The site on this bacterial Rrf2 family transcriptional regulator poses a problem of mixed chemistry. Small nonpolar side chains lie among lysines, arginines and glutamates on a largely helical surface, so a binder has to cover greasy patches while accommodating the charges beside them.

Target sequence: MSTVLKLSEAASIAFHAMLFVAENTDGPVSAKTIASALDVSEAHLAKVLQRLAGVGLLRSTRGPKGGFTLGKPAKKITLLDVYEAIEGALSSARCLFGTPICDRKQCIFGEILPEVSKRLREHMATKTLFQLAQ

Starting design, a 72-residue minibinder: MSEIERKAREIAEEYLANVDAKEAIKGPGAFFEFFSEVVDVVLERLEEDYDIDDDDMFEIAELVYDLIEALA

A model of the two together, with the target as the first chain:
Amino acid sequence: MSTVLKLSEAASIAFHAMLFVAENTDGPVSAKTIASALDVSEAHLAKVLQRLAGVGLLRSTRGPKGGFTLGKPAKKITLLDVYEAIEGALSSARCLFGTPICDRKQCIFGEILPEVSKRLREHMATKTLFQLAQ
Amino acid sequence: MSEIERKAREIAEEYLANVDAKEAIKGPGAFFEFFSEVVDVVLERLEEDYDIDDDDMFEIAELVYDLIEALA
């Protein structure tokens, strides 16, 4: 288990689903189309898509011509938004082992953990779906 | 409301009544984990008596999401 960044299969599906929808701007994209494009089960995808719709990153339209569109402009959706919808708030890691059971004044890994966490958060907070979608 | 949707709601409401859902959704990523758990319970129970197709899966996920969101 990584203490720097938790990245689940669900989060991976969420990133790729959001990018696919961002790249397909000609109308709602069906869940079946997304599942086929990502080669994932529709059951797993259903949970992820519904969560993304519930937090406003996707918009769901029902019916035979329905599907998913972005819930706000691609320029306003960051990688961090997508990550946090699935994994929750990205915390600053202070210990590589995930739990601070060590009471040492100085971490044996020095400052590498706070530095990596800061850079990762800055990257995710500034990269938008617009920048990543061609 | 279809029979599958009605049964799905019944199963979800019974499950949610027998757990501390407000406690279960506290913490980083806990909402999605609990939501996913409830969907899995509903699907497993429904599959004992019904053939669940892909459209049913998305309808069930939406129904469960709405029920849990109302608790928040």

The starting design meets the target mainly through its third and fourth helices. Each step makes one edit to the parent sequence, the best design up to that point, and is compared with it. All structures and binding effects here are computed predictions, not measurements.

## Step 1: Pro28

Is P28V predicted to strengthen or weaken binding?

Result: Predicted to weaken it greatly. The binder's Pro28 sits in a loop and only grazes the target's Glu87 and Gly88, yet with valine no reliable complex is predicted. Proline restricts the backbone, so it may hold the neighbouring Gly29 in place for its backbone hydrogen bond with the target's Glu87. Pro28 stays.

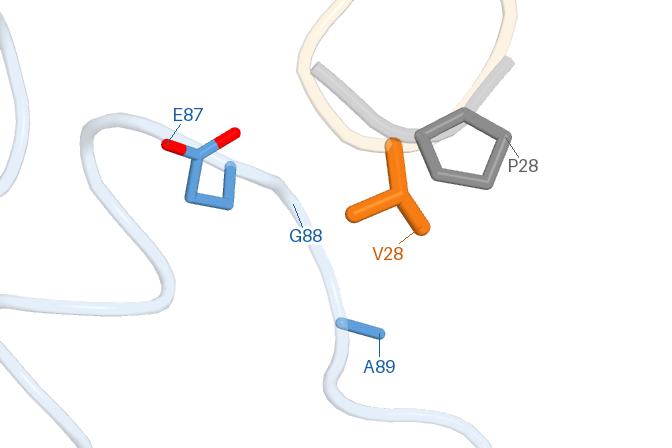
P28V laid onto the parent's pose near target Glu87, Gly88 and Ala89, with the old side chain gray, the new one orange and the target's residues blue. Dashes in these pictures mark polar contacts in a single prediction; some don't hold up in repeat predictions, and the text doesn't count them.

## Step 2: Asp54

Is D54S a favourable change for binding the target?

Result: Yes, it is predicted to be favourable. The binder's Asp54, in helix 4, lies against the target's Glu42, putting negative charges close together. Serine is neutral and forms a hydrogen bond with that glutamate, so the gain plausibly comes from replacing repulsion with a compatible contact. D54S is carried into the parent sequence.

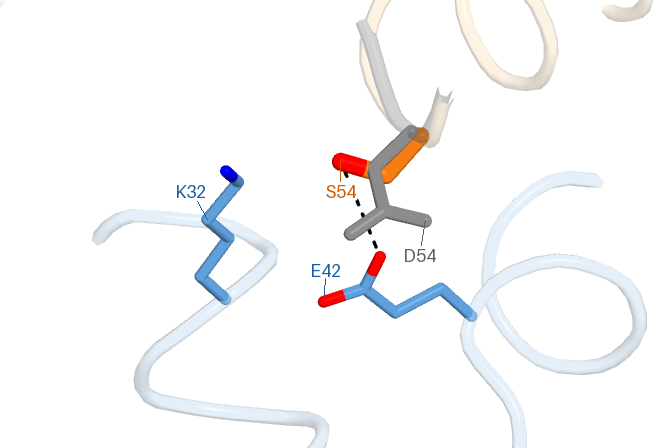
D54S beside target Lys32 and Glu42.

## Step 3: Phe31

With F31Q, does the binder become less sticky toward the target?

Result: Yes, it is predicted to be less sticky. The binder's Phe31, in helix 3, rests against the target's Arg51, which glutamine hardly reaches. The binder's Tyr65 also trades its hydrogen bond to Arg51 for one to the backbone of the target's Gly54. An aromatic ring offers arginine a broad face to lie on, and probably helps position it. Phe31 is kept.

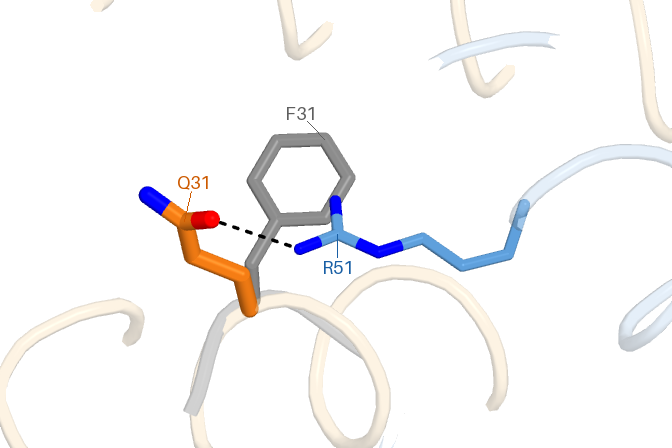
F31Q beside target Arg51.

## Step 4: Ala61

Should A61H strengthen or weaken binding?

Result: It is predicted to weaken binding sharply. The binder's Ala61, in helix 4, nestles against the target's Ala46 and Gln50. With histidine, the binder has no dependable placement on the target. The likely reason is that a polar ring cannot fit where a methyl group sits between closely packed helices. The edit is dropped.

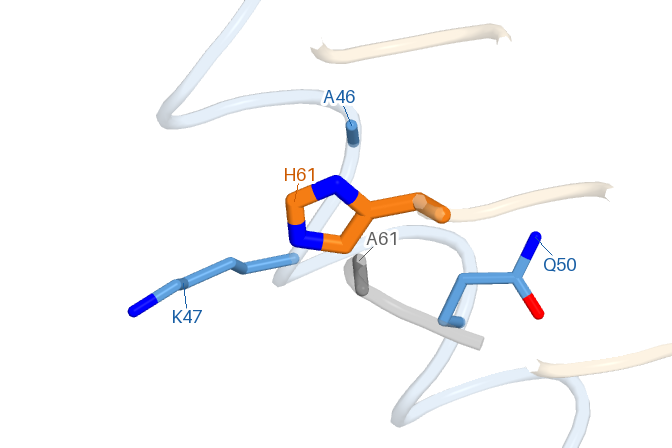
A61H with target Ala46, Lys47 and Gln50.

## Step 5: Val39

Does V39D count as a favourable change?

Result: No, the prediction is strongly unfavourable. The binder's Val39, in helix 3, lies against the target's Lys47, and the aspartate variant yields no convincing complex. An acid might seem a natural partner for lysine, but much of that side chain is hydrocarbon. Valine probably covers this stem, while the binder's Asp40 already pairs with the charged tip. Val39 remains.

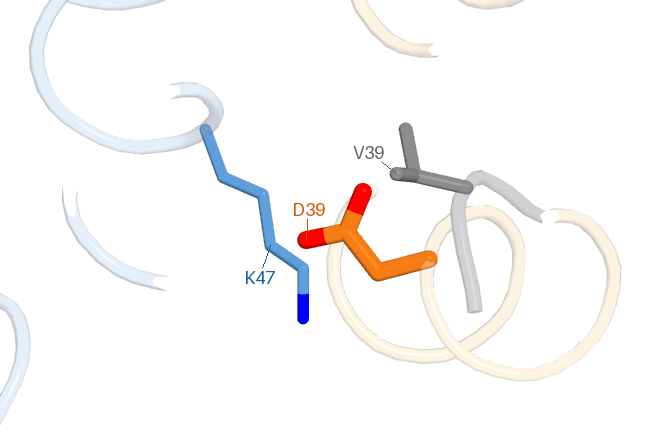
V39D laid onto the parent's pose beside target Lys47.

## Step 6: Ala61

Does A61G make the binder less sticky?

Result: Yes, much less sticky in the prediction. Without its methyl group, binder position 61 loses its packing against the target's Ala46 and only brushes Gln50. Glycine also tends to destabilize helices. Together with the histidine result, this suggests a space that needs filling but admits only something small. Ala61 is retained.

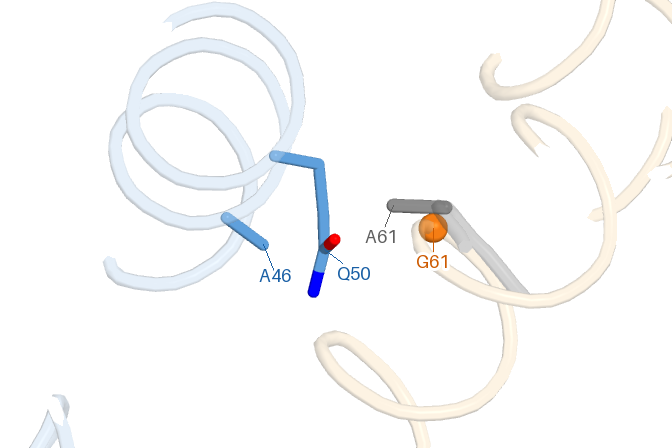
A61G with target Ala46 and Gln50.

## Step 7: Phe58

Is F58E expected to strengthen or weaken binding?

Result: Expected to weaken it greatly. In the parent sequence, Phe58 of helix 4 sits in a nonpolar patch formed by the target's Ala31, Leu45, Ala46 and Leu49. With glutamate, no trustworthy binding arrangement emerges. Burying a carboxylate there would strip it of water without supplying a positive partner, which probably explains the loss. The edit is discarded.

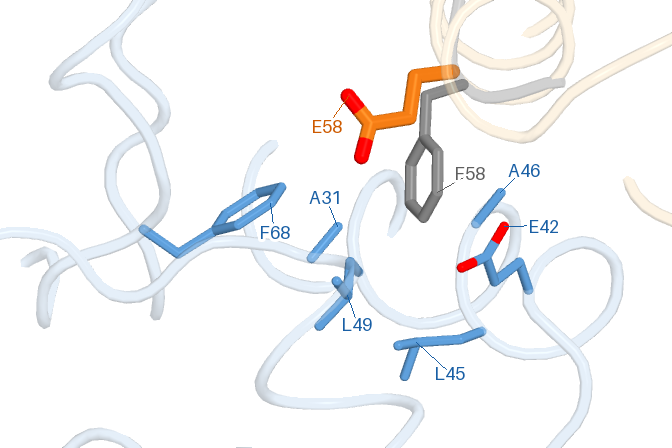
F58E laid onto the parent's pose among target Ala31, Glu42, Leu45, Ala46, Leu49 and Phe68.

## Step 8: Tyr65

Would Y65D be favourable for binding?

Result: It is predicted to be neutral, neither helpful nor harmful. The binder's Tyr65, in helix 4, lies across the target's Gln50, Arg51 and Gly54 and hydrogen-bonds to Arg51. Aspartate covers less, but makes a salt bridge with Arg51 and both touches and hydrogen-bonds to Gln50.

The interface shifts too. The binder's Phe35, Ser36 and Phe58 gain packing against the target's Arg51, Lys47 and Gln50 respectively. Meanwhile, Phe58 leaves the target's Ala31, and both it and the binder's Ala61 leave the target's Ala46. Gains and losses appear to cancel, and Tyr65 stays.

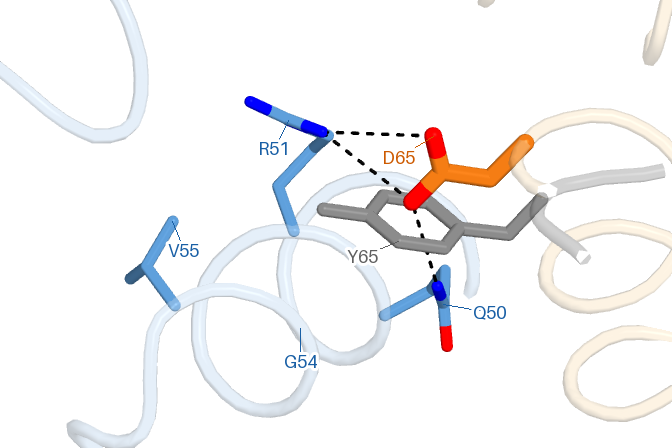
Y65D with target Gln50, Arg51, Gly54 and Val55.

## Step 9: Val39

With V39I, does the binder lose stickiness?

Result: Yes, it is predicted to be less sticky. Isoleucine lies against the target's Lys47 just as valine does, and the binder's Ser36 gains packing on the same lysine. These contacts do not explain the decline. The extra carbon may crowd the area, in which case this position needs the right size as well as nonpolar character. Valine is kept.

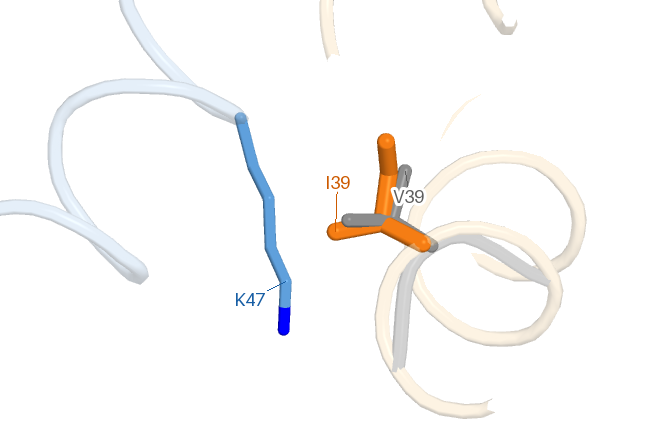
V39I beside target Lys47.

## Step 10: Glu62

Is E62D predicted to tighten or loosen binding?

Result: Predicted to loosen it. The binder's Glu62, in helix 4, rests on the target's Gln50 and forms a salt bridge with the target's Arg62. Aspartate still touches Gln50 and adds a hydrogen bond to it, but the salt bridge disappears. The same charge on a shorter side chain apparently cannot reach the arginine. Glu62 remains.

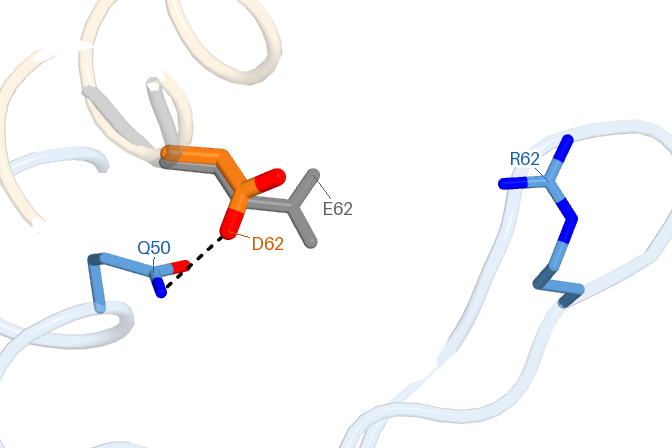
E62D with target Gln50 and Arg62.

## Step 11: Phe32

Is F32W a favourable edit?

Result: No, it is predicted to be very unfavourable. The binder's Phe32, in helix 3, is surrounded by the target's Ala10, Lys47, Val48, Arg51 and Ile86. Tryptophan touches the same residues, so the contacts alone do not account for the drop. Its larger ring may strain a pocket that phenylalanine already fills. The edit is not kept.

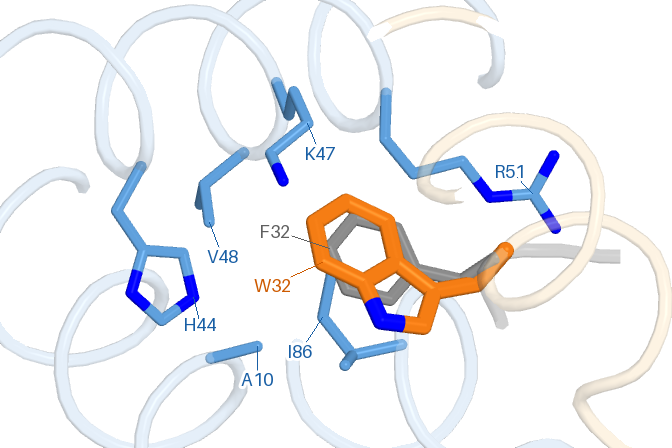
F32W among target Ala10, His44, Lys47, Val48, Arg51 and Ile86.

## Step 12: Tyr65

Does Y65E leave the binder less sticky?

Result: No, predicted stickiness is about the same. Like aspartate, glutamate replaces the tyrosine's broad packing with a salt bridge to the target's Arg51 and a hydrogen bond to Gln50. The binder's Ser36 gains packing on the target's Lys47, and its Phe58 moves from the target's Ala31 and Ala46 to Gln50 and Ser60. The binder's Ala61 again loses the target's Ala46. Either acid seems an even trade for the ring, and the parent sequence is unchanged.

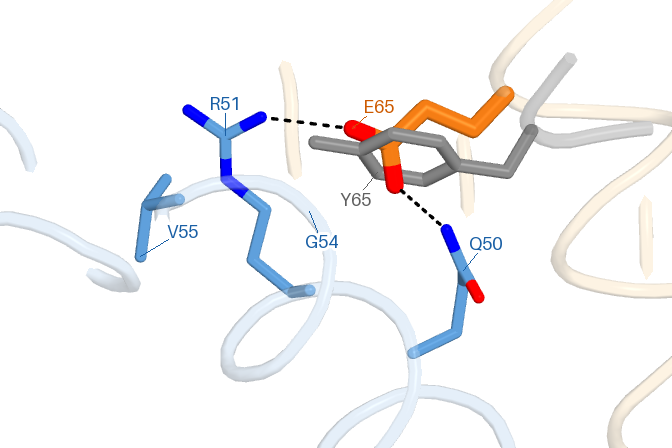
Y65E with target Gln50, Arg51, Gly54 and Val55.

## Step 13: Ser36

Should S36T strengthen or weaken binding?

Result: Predicted to weaken it. The binder's Ser36, in helix 3, hydrogen-bonds to the target's Lys47. Threonine also has a hydroxyl, but only leans on the lysine without making that bond. Its added methyl group may be awkward in a confined space and turn the hydroxyl away. Ser36 is retained.

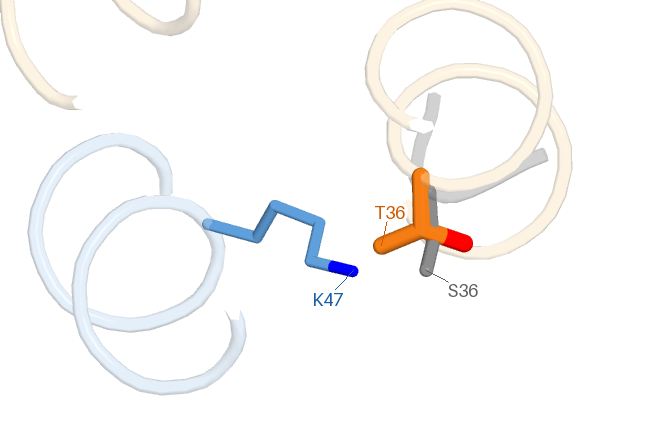
S36T beside target Lys47.

## Step 14: Phe58

Would F58M be a favourable change?

Result: Yes, it is predicted to be highly favourable. Methionine keeps the binder's contacts with the target's Ala31, Ala46 and Leu49, gives up Leu45 and reaches Phe68. It is nonpolar, unlike the glutamate tried here, and its flexible chain probably follows the patch better than a rigid ring.

The binder's Ser54 loses its hydrogen bond to the target's Glu42, which suggests that this bond is dispensable and that removing the charge may be the main benefit of D54S. F58M joins D54S in the parent sequence.

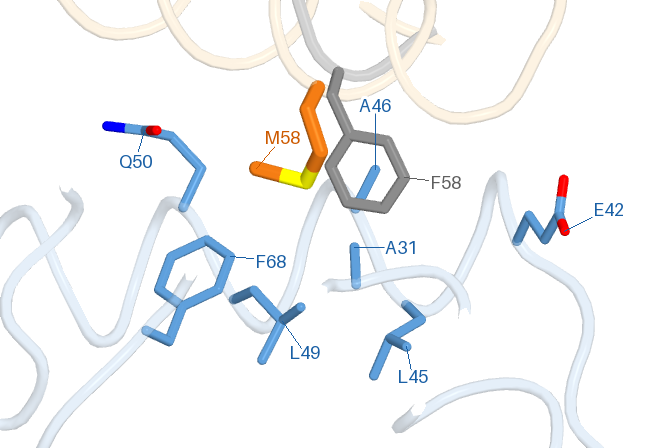
F58M among target Ala31, Glu42, Leu45, Ala46, Leu49, Gln50 and Phe68.

## Step 15: Ser36

With S36L, does the binder become less sticky?

Result: Yes, far less sticky by prediction. In the current parent sequence, Ser36 only skims the target's Lys47, yet leucine leaves the binder without a reliable docked position. A lost hydrogen bond is therefore unlikely to be the whole explanation. With both threonine and leucine faring worse, a shortage of room is the simpler inference. Serine stays.

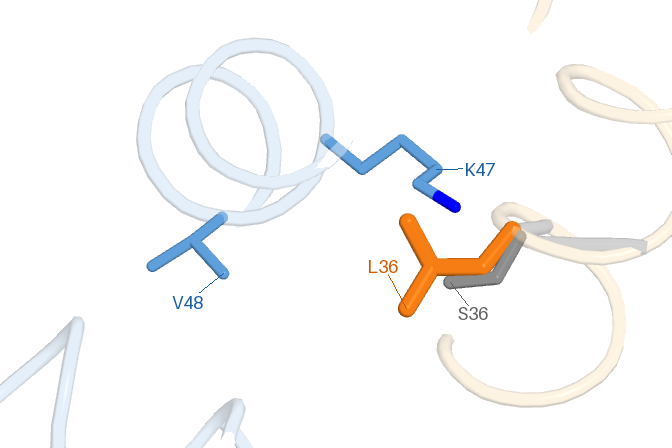
S36L laid onto the parent's pose near target Lys47 and Val48.

## Step 16: Glu59

Is E59D expected to strengthen or weaken binding?

Result: Neither; predicted binding stays about the same. The binder's Glu59, in helix 4, makes only glancing contact with the target's Arg62, and aspartate makes no lasting contact with the target. The shortening that is costly at the binder's Glu62 seems harmless here, presumably because there is no firm salt bridge to lose. The edit is not carried forward.

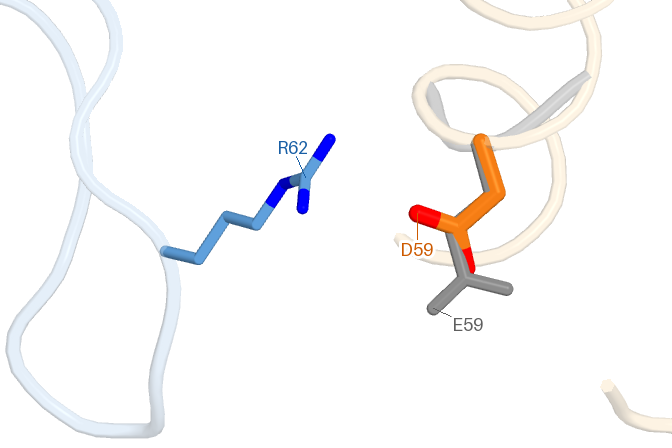
E59D near target Arg62.

## Step 17: Asp40

Is D40M favourable for binding the target?

Result: No, it is predicted to be strongly unfavourable. The binder's Asp40, in helix 3, forms a salt bridge with the target's Lys47, and the methionine variant gives no credible complex. The binder's Phe32, Phe35 and Val39 all press against this lysine, so its charge probably needs a partner, which methionine cannot provide. Asp40 is kept.

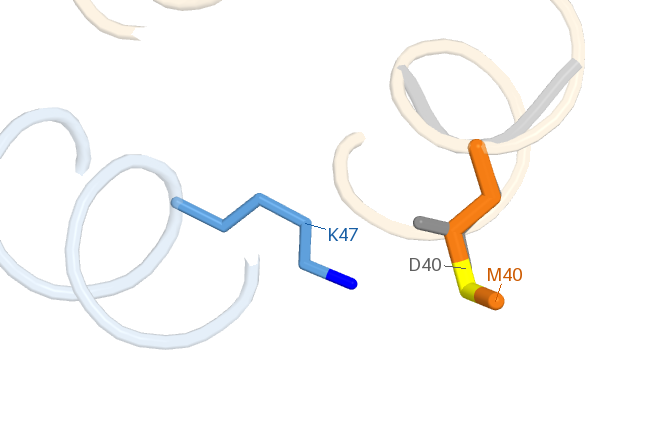
D40M laid onto the parent's pose beside target Lys47.

## What this target wants from a binder

The best design carries D54S and F58M. It is predicted to bind far better than the starting design, and its interface is modelled with confidence.

Final design: MSEIERKAREIAEEYLANVDAKEAIKGPGAFFEFFSEVVDVVLERLEEDYDIDSDDMMEIAELVYDLIEALA

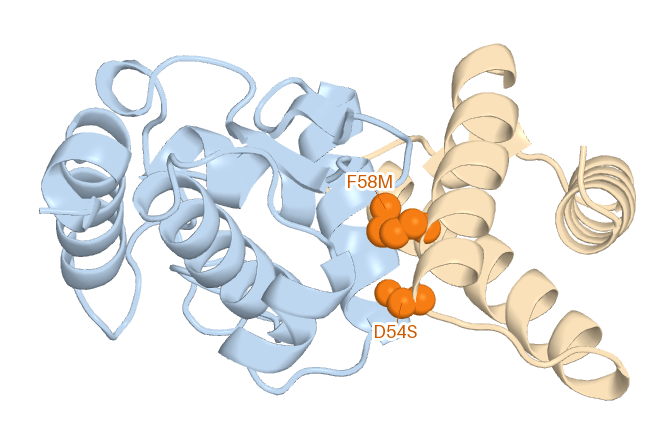
The whole final complex, with the target pale blue, the binder pale orange and the side chains changed from the start as orange spheres.

On binder helix 3, the predictions favor phenylalanine at 31 against the target's Arg51, and at 32 in the pocket lined by the target's Ala10, Val48 and Ile86. The target's Lys47 is best served by valine at binder position 39, a small serine at 36 and an acid at 40. Proline is favored at 28, in the preceding loop.

On binder helix 4, they favor neutral serine at 54 beside the target's Glu42, flexible nonpolar methionine at 58, alanine at 61, and glutamate at 62 to reach the target's Arg62. Binder position 65 accepts tyrosine or either acid, and 59 accepts either acid. The final model also has salt bridges from the binder's Glu5 to the target's Arg62 and from its Glu33 to the target's Lys6, though no step tests them.

The predictions argue against an acid at binder positions 39, 54 or 58, extra bulk at 32, 36, 39 or 61, and glycine at 61. They also disfavor removing the charge at 40 or shortening the side chain at 62. Overall, they favor closely fitted nonpolar side chains, with acids placed where they can reach the target's positive charges.